# Side-chain substitutions in a minibinder against TTHA0372

The target is the UPF0102 protein TTHA0372 from Thermaceae: MGALRGRWAEEEALRFLLGKGYRLLWRNRRTPFGEVDLFMEKDGVYVVVEVKQRASARFGAPLEAITPGKVRRLLQSARFLLGRDDLPVRLEAVLVHGTPKDFRLEHLVLEL

The starting design is a 93-residue minibinder: MDAERVKEAARKIASELSGIPEEDLTAEIYIEGESLFGRKYVEVDLEAKKGNEIVAFAWLEKDELKVNALYDPAFSEELIKKLKKKLKKALSQ

A model of the two together, with the target as the first chain:
Amino acid sequence: MGALRGRWAEEEALRFLLGKGYRLLWRNRRTPFGEVDLFMEKDGVYVVVEVKQRASARFGAPLEAITPGKVRRLLQSARFLLGRDDLPVRLEAVLVHGTPKDFRLEHLVLEL
Amino acid sequence: MDAERVKEAARKIASELSGIPEEDLTAEIYIEGESLFGRKYVEVDLEAKKGNEIVAFAWLEKDELKVNALYDPAFSEELIKKLKKKLKKALSQ
């Protein structure tokens, strides 16, 4: 997670997801497998959300920061935060492009 | 959960991951936590003599003590510098 520069992007992502009916459980939570930016719940599914900030409002760059290894660690983190392995978990990303005054959001579901 | 057993396990894991000798690490229980569905765990902060910090988690899983060390990006940068120095020295002979 980014330091001070990333906080505005995370706040916008959170507001966006809350507006879509997600419920926040924890944010910026450390686990033995990595840090989770947002841990949320929607319709009985637990969701790990990664927030990525990009300085440009342009789209087209590949989402290479989320590797298969990162996906595995995010899943491990979700199960650690839940304390059990038998519940539905979804991985998502919110890409925040631009600046605090002029930004756009892209919301993606990551395939497991 | 026995605090001394937890701290000893945390030092061992952190030593294996970092290459810092166990005797150069001090461990303190930082936070006791609980997962959403009731699994209790302990965060252990580890410090090296030179100010390195390593976070370790300990928890019980079916009565077995589990321990893993986690590495904050800022904290990882410091540890990575140490590992890179050791590797660089070994390679530049």

The site spans two regions of the target. In one, Arg29, Arg30 and Thr31 lead into a turn through Pro32, Phe33 and Gly34. In the other, helical Phe80, Leu81 and Leu82 precede loop residues Gly83, Arg84 and Leu87, with Leu25, Trp26 and Tyr46 on nearby strands.

All structures and binding effects described here are computed estimates, untested by experiment. Each design is built on and compared with the best so far, the incumbent.

## Design 1: F37Y

The binder's loop residue Phe37 rests against target Tyr46, Leu82, Arg84 and Leu87. In the F37Y variant, predicted recognition of the target is intact. Tyrosine keeps the packing and hydrogen-bonds to Tyr46, without evident gain, so the starting design remains the incumbent.

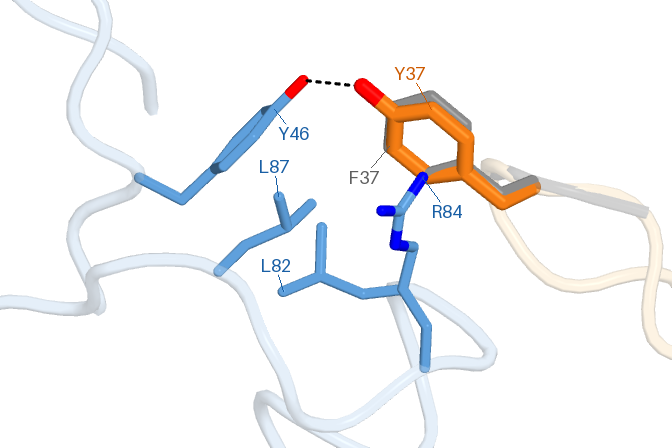
F37Y beside target Tyr46, Leu82, Arg84 and Leu87, with the old side chain gray, the new one orange and the target blue. In every panel, a dashed line is a polar contact in that particular model; the text counts only contacts that most of the models share.

## Design 2: S35T/N68R

Binder Ser35 and Asn68 hydrogen-bond to the target backbone at Leu82 and Pro32, respectively. S35T/N68R likely leaves predicted complex formation unaffected. Both bonds survive, while Thr35 adds contact with target Leu81 and Gly83, and Arg68 with Phe33. Neither substitution is retained.

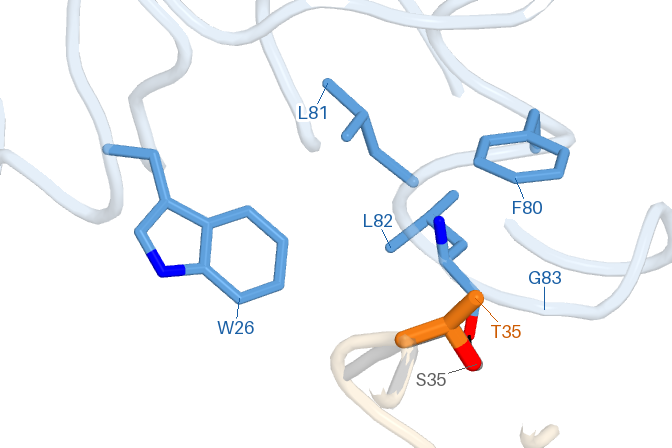
S35T near target Leu81, Leu82 and Gly83.

## Design 3: R39M/L70W

On the binder's second strand, Arg39 hydrogen-bonds to the backbone of target Gly83; on its fourth, Leu70 touches Pro32 and Gly34. In a word, the prediction for R39M/L70W is better. Met39 lies against target Phe80 and Gly83, while Trp70 reaches Arg30 and bonds to the Thr31 backbone. Binder Asp45 and Glu53 also gain salt bridges to Arg30. Added nonpolar contact and charge pairing could both contribute, and the pair enters the incumbent.

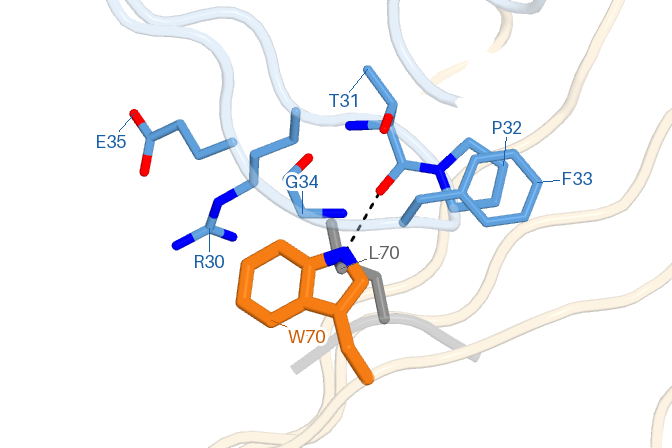
L70W beside target Arg30, Thr31, Pro32 and Gly34.

## Design 4: L36M/F57V

Binder Leu36 nestles among target Trp26, Tyr46 and Leu82, and Phe57, on the third strand, covers Arg30, Thr31, Pro32 and Phe80. With L36M/F57V, the binder's modeled hold loosens sharply. No reliable arrangement of the complex emerges, and the pair is discarded. Valine may be too small to replace the ring, though methionine could share the blame.

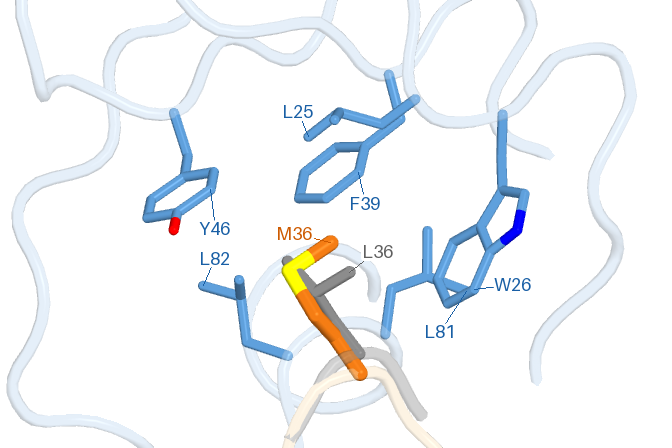
L36M near target Trp26, Tyr46 and Leu82.

## Design 5: S35Y/W59F

Binder Ser35 sits against the backbone of target Leu82, while Trp59 spans Pro32, Phe33 and Phe80. S35Y/W59F amounts to a large predicted setback and is dropped. The binder cannot be placed with confidence, perhaps because tyrosine crowds the backbone or phenylalanine covers too little surface.

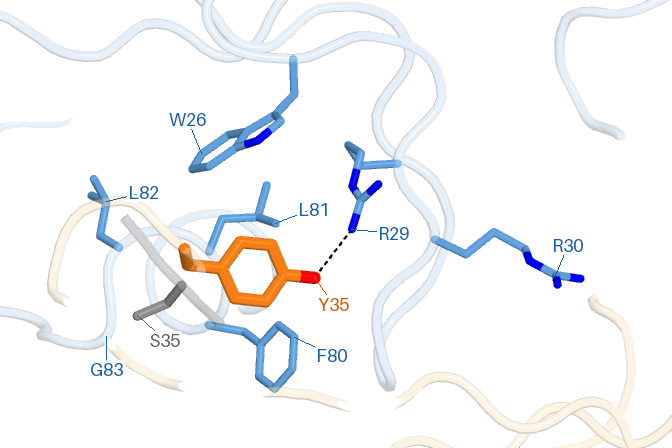
S35Y near target Phe80, Leu81, Leu82 and Gly83.

## Design 6: F57E/W70Y

Binder Phe57 and Trp70 both contact target Arg30 and Pro32. F57E/W70Y gives a much worse predicted binder, and the incumbent stands. No dependable binding geometry is found. A carboxylate against proline and phenylalanine is plausibly costly, although the tyrosine's share is unresolved.

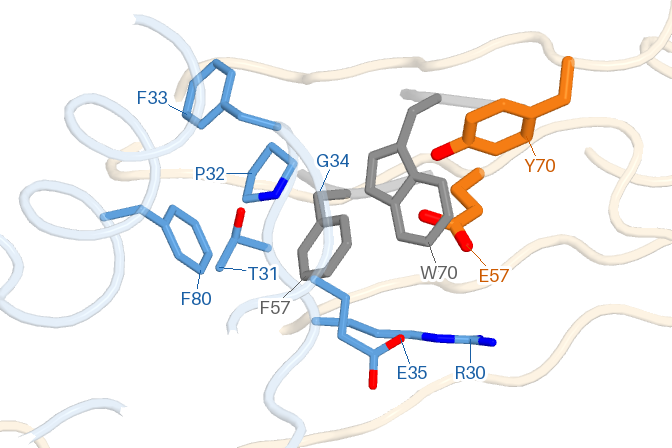
F57E/W70Y beside target Arg30, Thr31, Pro32 and Phe80.

## Design 7: I31D

Ile31, on the binder's first strand, has no persistent target contact. In the I31D variant, predicted recognition is better, and the substitution is carried forward. Asp31 only grazes target Arg29, but attraction between opposite charges can act without close packing. Binder Tyr30 also gains contact with target Arg30, and binder Ser35 bonds to the Gly83 backbone.

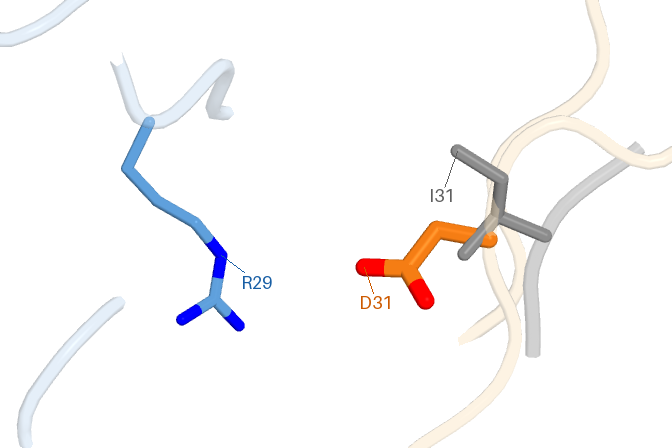
I31D near target Arg29.

## Design 8: E43Q/F57Y

Binder Glu43 forms a salt bridge with target Arg30, which Phe57 also covers. E43Q/F57Y is predicted to strongly disfavor complex formation and is set aside. Gln43 moves to target Thr31 and Pro32, Tyr57 retains only Pro32, and binder Val55 and Trp70 leave Arg30. The lost charge, the added hydroxyl or both may undo the packing around this arginine.

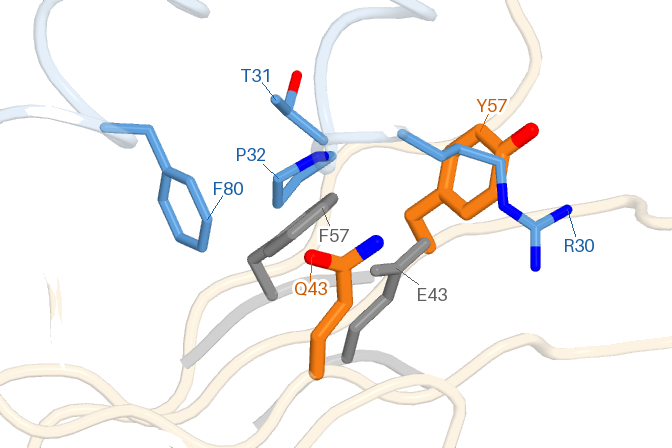
E43Q/F57Y near target Arg30, Thr31, Pro32 and Phe80.

## Design 9: L36H/E53W

Binder Leu36 contacts target Trp26, Tyr46 and Leu82, and Glu53 pairs with Arg30. The computed verdict on L36H/E53W is neutral, so neither is kept. His36 preserves the packing and extends it to target Leu25, while Trp53 has no lasting contact. The lost salt bridge may be dispensable, or offset by the histidine.

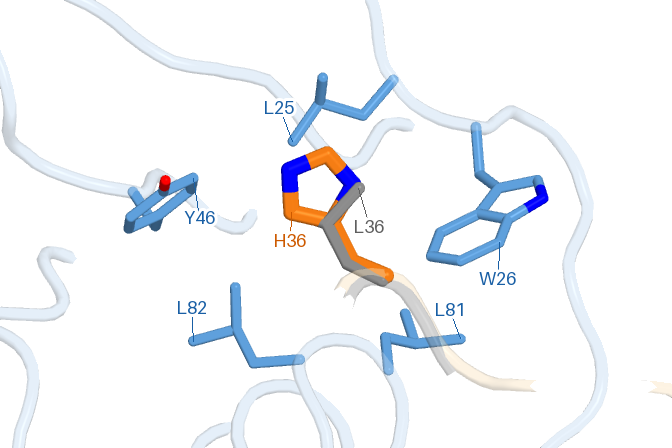
L36H among target Leu25, Trp26, Tyr46 and Leu82.

## Design 10: F37Y/F57L

Binder Phe37 adjoins target Tyr46 and Leu82, while Phe57 stretches from Arg30 to Phe80. With F37Y/F57L, the predicted hold weakens greatly, and the pair is rejected. Tyr37 again bonds to Tyr46, but Leu57 loses target Arg30 and Thr31, and binder Glu61 nears the like-charged target Asp85. Since F37Y alone is neutral in design 1, the missing ring at 57 is the likelier cause.

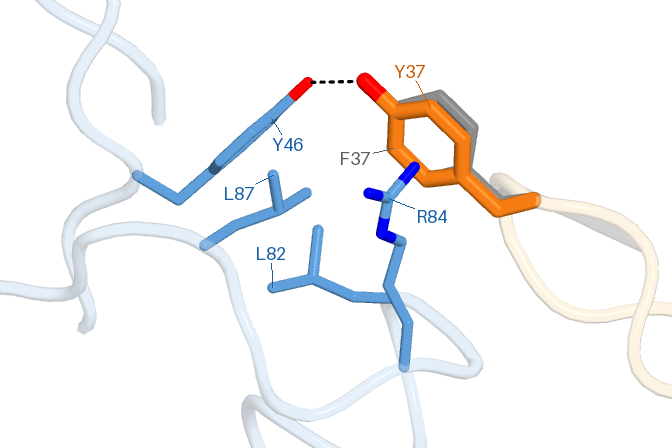
F37Y beside target Tyr46, Leu82, Arg84 and Leu87.

## Design 11: F37Y/W70L

Binder Phe37 lies by target Tyr46, and Trp70 touches Arg30, Pro32 and Gly34 while bonding to the Thr31 backbone. F37Y/W70L is a predicted improvement and becomes the incumbent. Tyr37 bonds to Tyr46, and the restored Leu70 fits against target Pro32, Phe33 and Gly34. Neither is isolated on this background, but tryptophan appears unnecessary, hinting that Met39 matters to the gain in design 3.

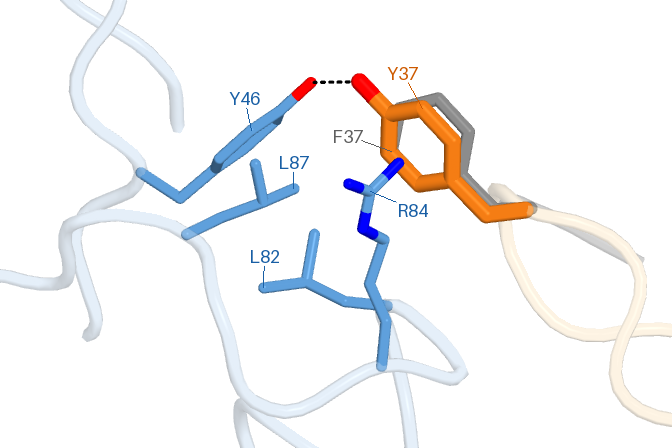
F37Y beside target Tyr46, Leu82, Arg84 and Leu87.

## Design 12: S35E/Y37W

Binder Ser35 bonds to the backbone of target Leu82 and Gly83, and Tyr37 to the Tyr46 side chain. S35E/Y37W yields a far poorer predicted binder and is not adopted. The complex has no trustworthy model. Glutamate cannot donate serine's hydrogen bonds, and tryptophan may be too bulky; either could be responsible.

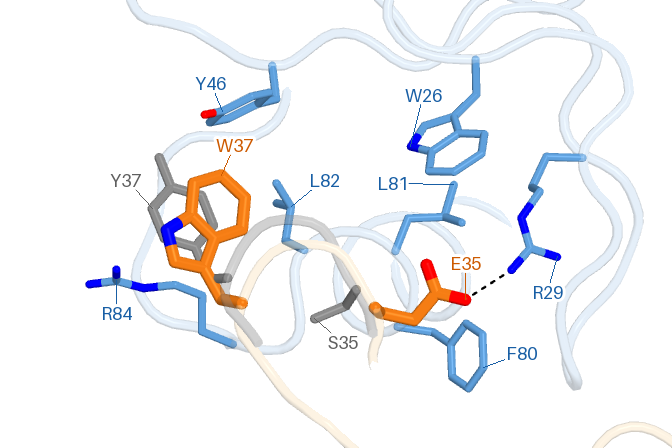
S35E/Y37W near target Tyr46, Leu81, Leu82 and Arg84.

## Design 13: K66Q/K86A

Binder Lys66, on the fourth strand, and Lys86, on the second helix, make no stable target contact. In the K66Q/K86A variant, modeled recognition is essentially unchanged. The replacements also stay off the interface and are not retained.

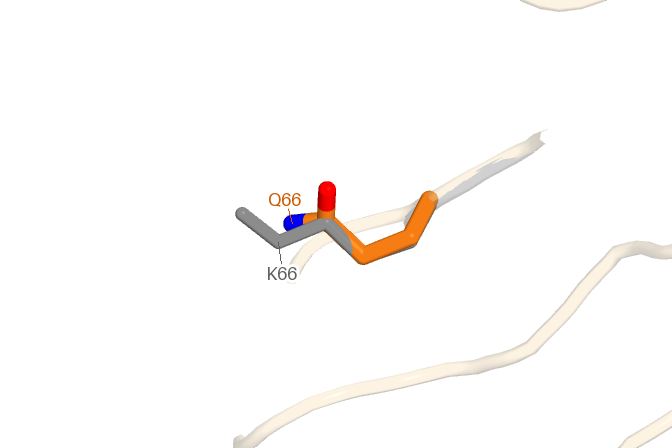
K66Q, with no target residue close enough to draw.

## Design 14: A48D/A69L

The binder's strand residues Ala48 and Ala69 do not engage the target. A48D/A69L is expected to have little effect on complex formation. Neither new side chain forms a steady contact, and although binder Leu70 loses target Pro32, the designs are comparable and the incumbent stays.

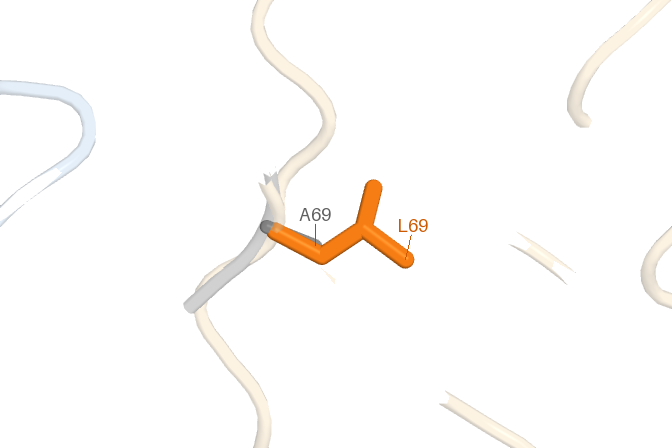
A69L, with no target residue close enough to draw.

## Design 15: R5K

Arg5, on the binder's first helix, has no regular target partner. In a word, R5K is predicted to be neutral. Lysine keeps the charge and likewise finds no partner, so the incumbent is unchanged.

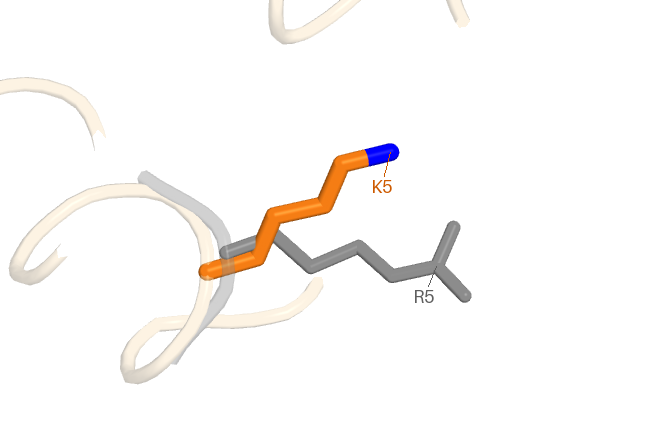
R5K, with no target residue close enough to draw.

## Design 16: Y30D/L70Y

Binder Tyr30 leans on target Arg30, and Leu70 on Pro32, Phe33 and Gly34. With Y30D/L70Y, the computed hold loosens, and the pair is dropped. Asp30 scarcely reaches the arginine, while Tyr70 gains target Arg30 and a Thr31 backbone bond but gives up Phe33 and Gly34. Lost packing at either position may outweigh these gains.

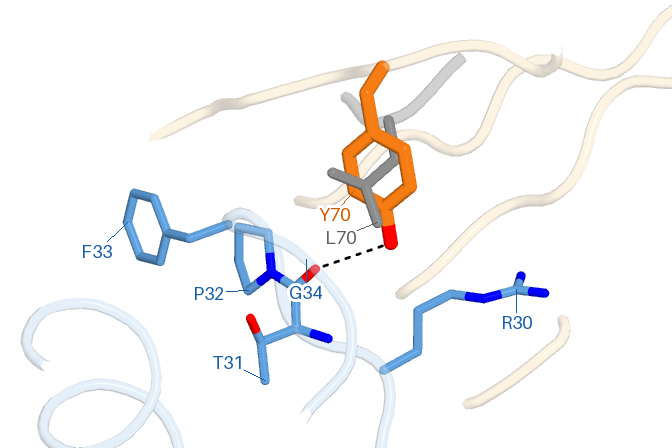
L70Y beside target Arg30, Thr31, Pro32, Phe33 and Gly34.

## Design 17: Y41W

Binder Tyr41, on the second strand, hydrogen-bonds to target Arg29 and touches Phe80. Y41W is a neutral change in the prediction and is not kept. Tryptophan packs against both residues, perhaps compensating for the lost hydrogen bond.

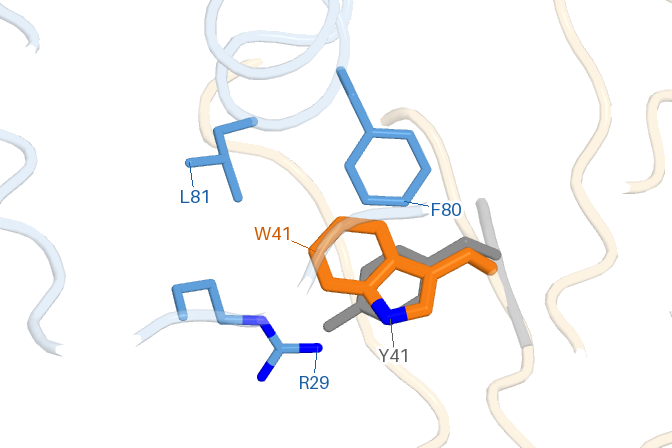
Y41W beside target Arg29 and Phe80.

## The final design

The best overall is design 11, which carries I31D/F37Y/R39M: MDAERVKEAARKIASELSGIPEEDLTAEIYDEGESLYGMKYVEVDLEAKKGNEIVAFAWLEKDELKVNALYDPAFSEELIKKLKKKLKKALSQ

It is predicted to bind far better than the starting design. In its confidently modeled interface, binder Asp31 forms a salt bridge with target Arg29.

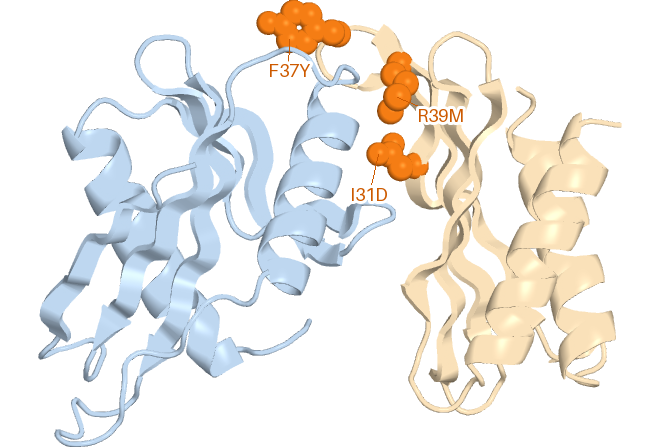
The final complex, with the target pale blue, the binder pale orange and side chains that differ from the start as orange spheres.

## What the target wants from a binder

The predictions favor acidic partners for the target's arginines: binder Asp31 for Arg29, and Glu43 and Asp45 for Arg30. Around target Pro32 and Phe80, they favor the nonpolar surface of binder Met39, Phe57, Trp59 and Leu70, with an aromatic residue at 41. In the binder's loop, Leu36 and Tyr37 pack around target Tyr46 and Leu82 and pair with the backbone at Leu81 and Leu82. Beside them, position 35 appears to suit a small hydroxyl-bearing side chain.

The models argue most consistently against replacing binder Phe57, since every variant that does so fares much worse, although each carries a second substitution. With the same caveat, they discourage large or charged residues at 35, tyrosine at 70, and removal of Tyr30, Glu43 or Trp59. The substitutions at positions that stay clear of the target offer no predicted benefit.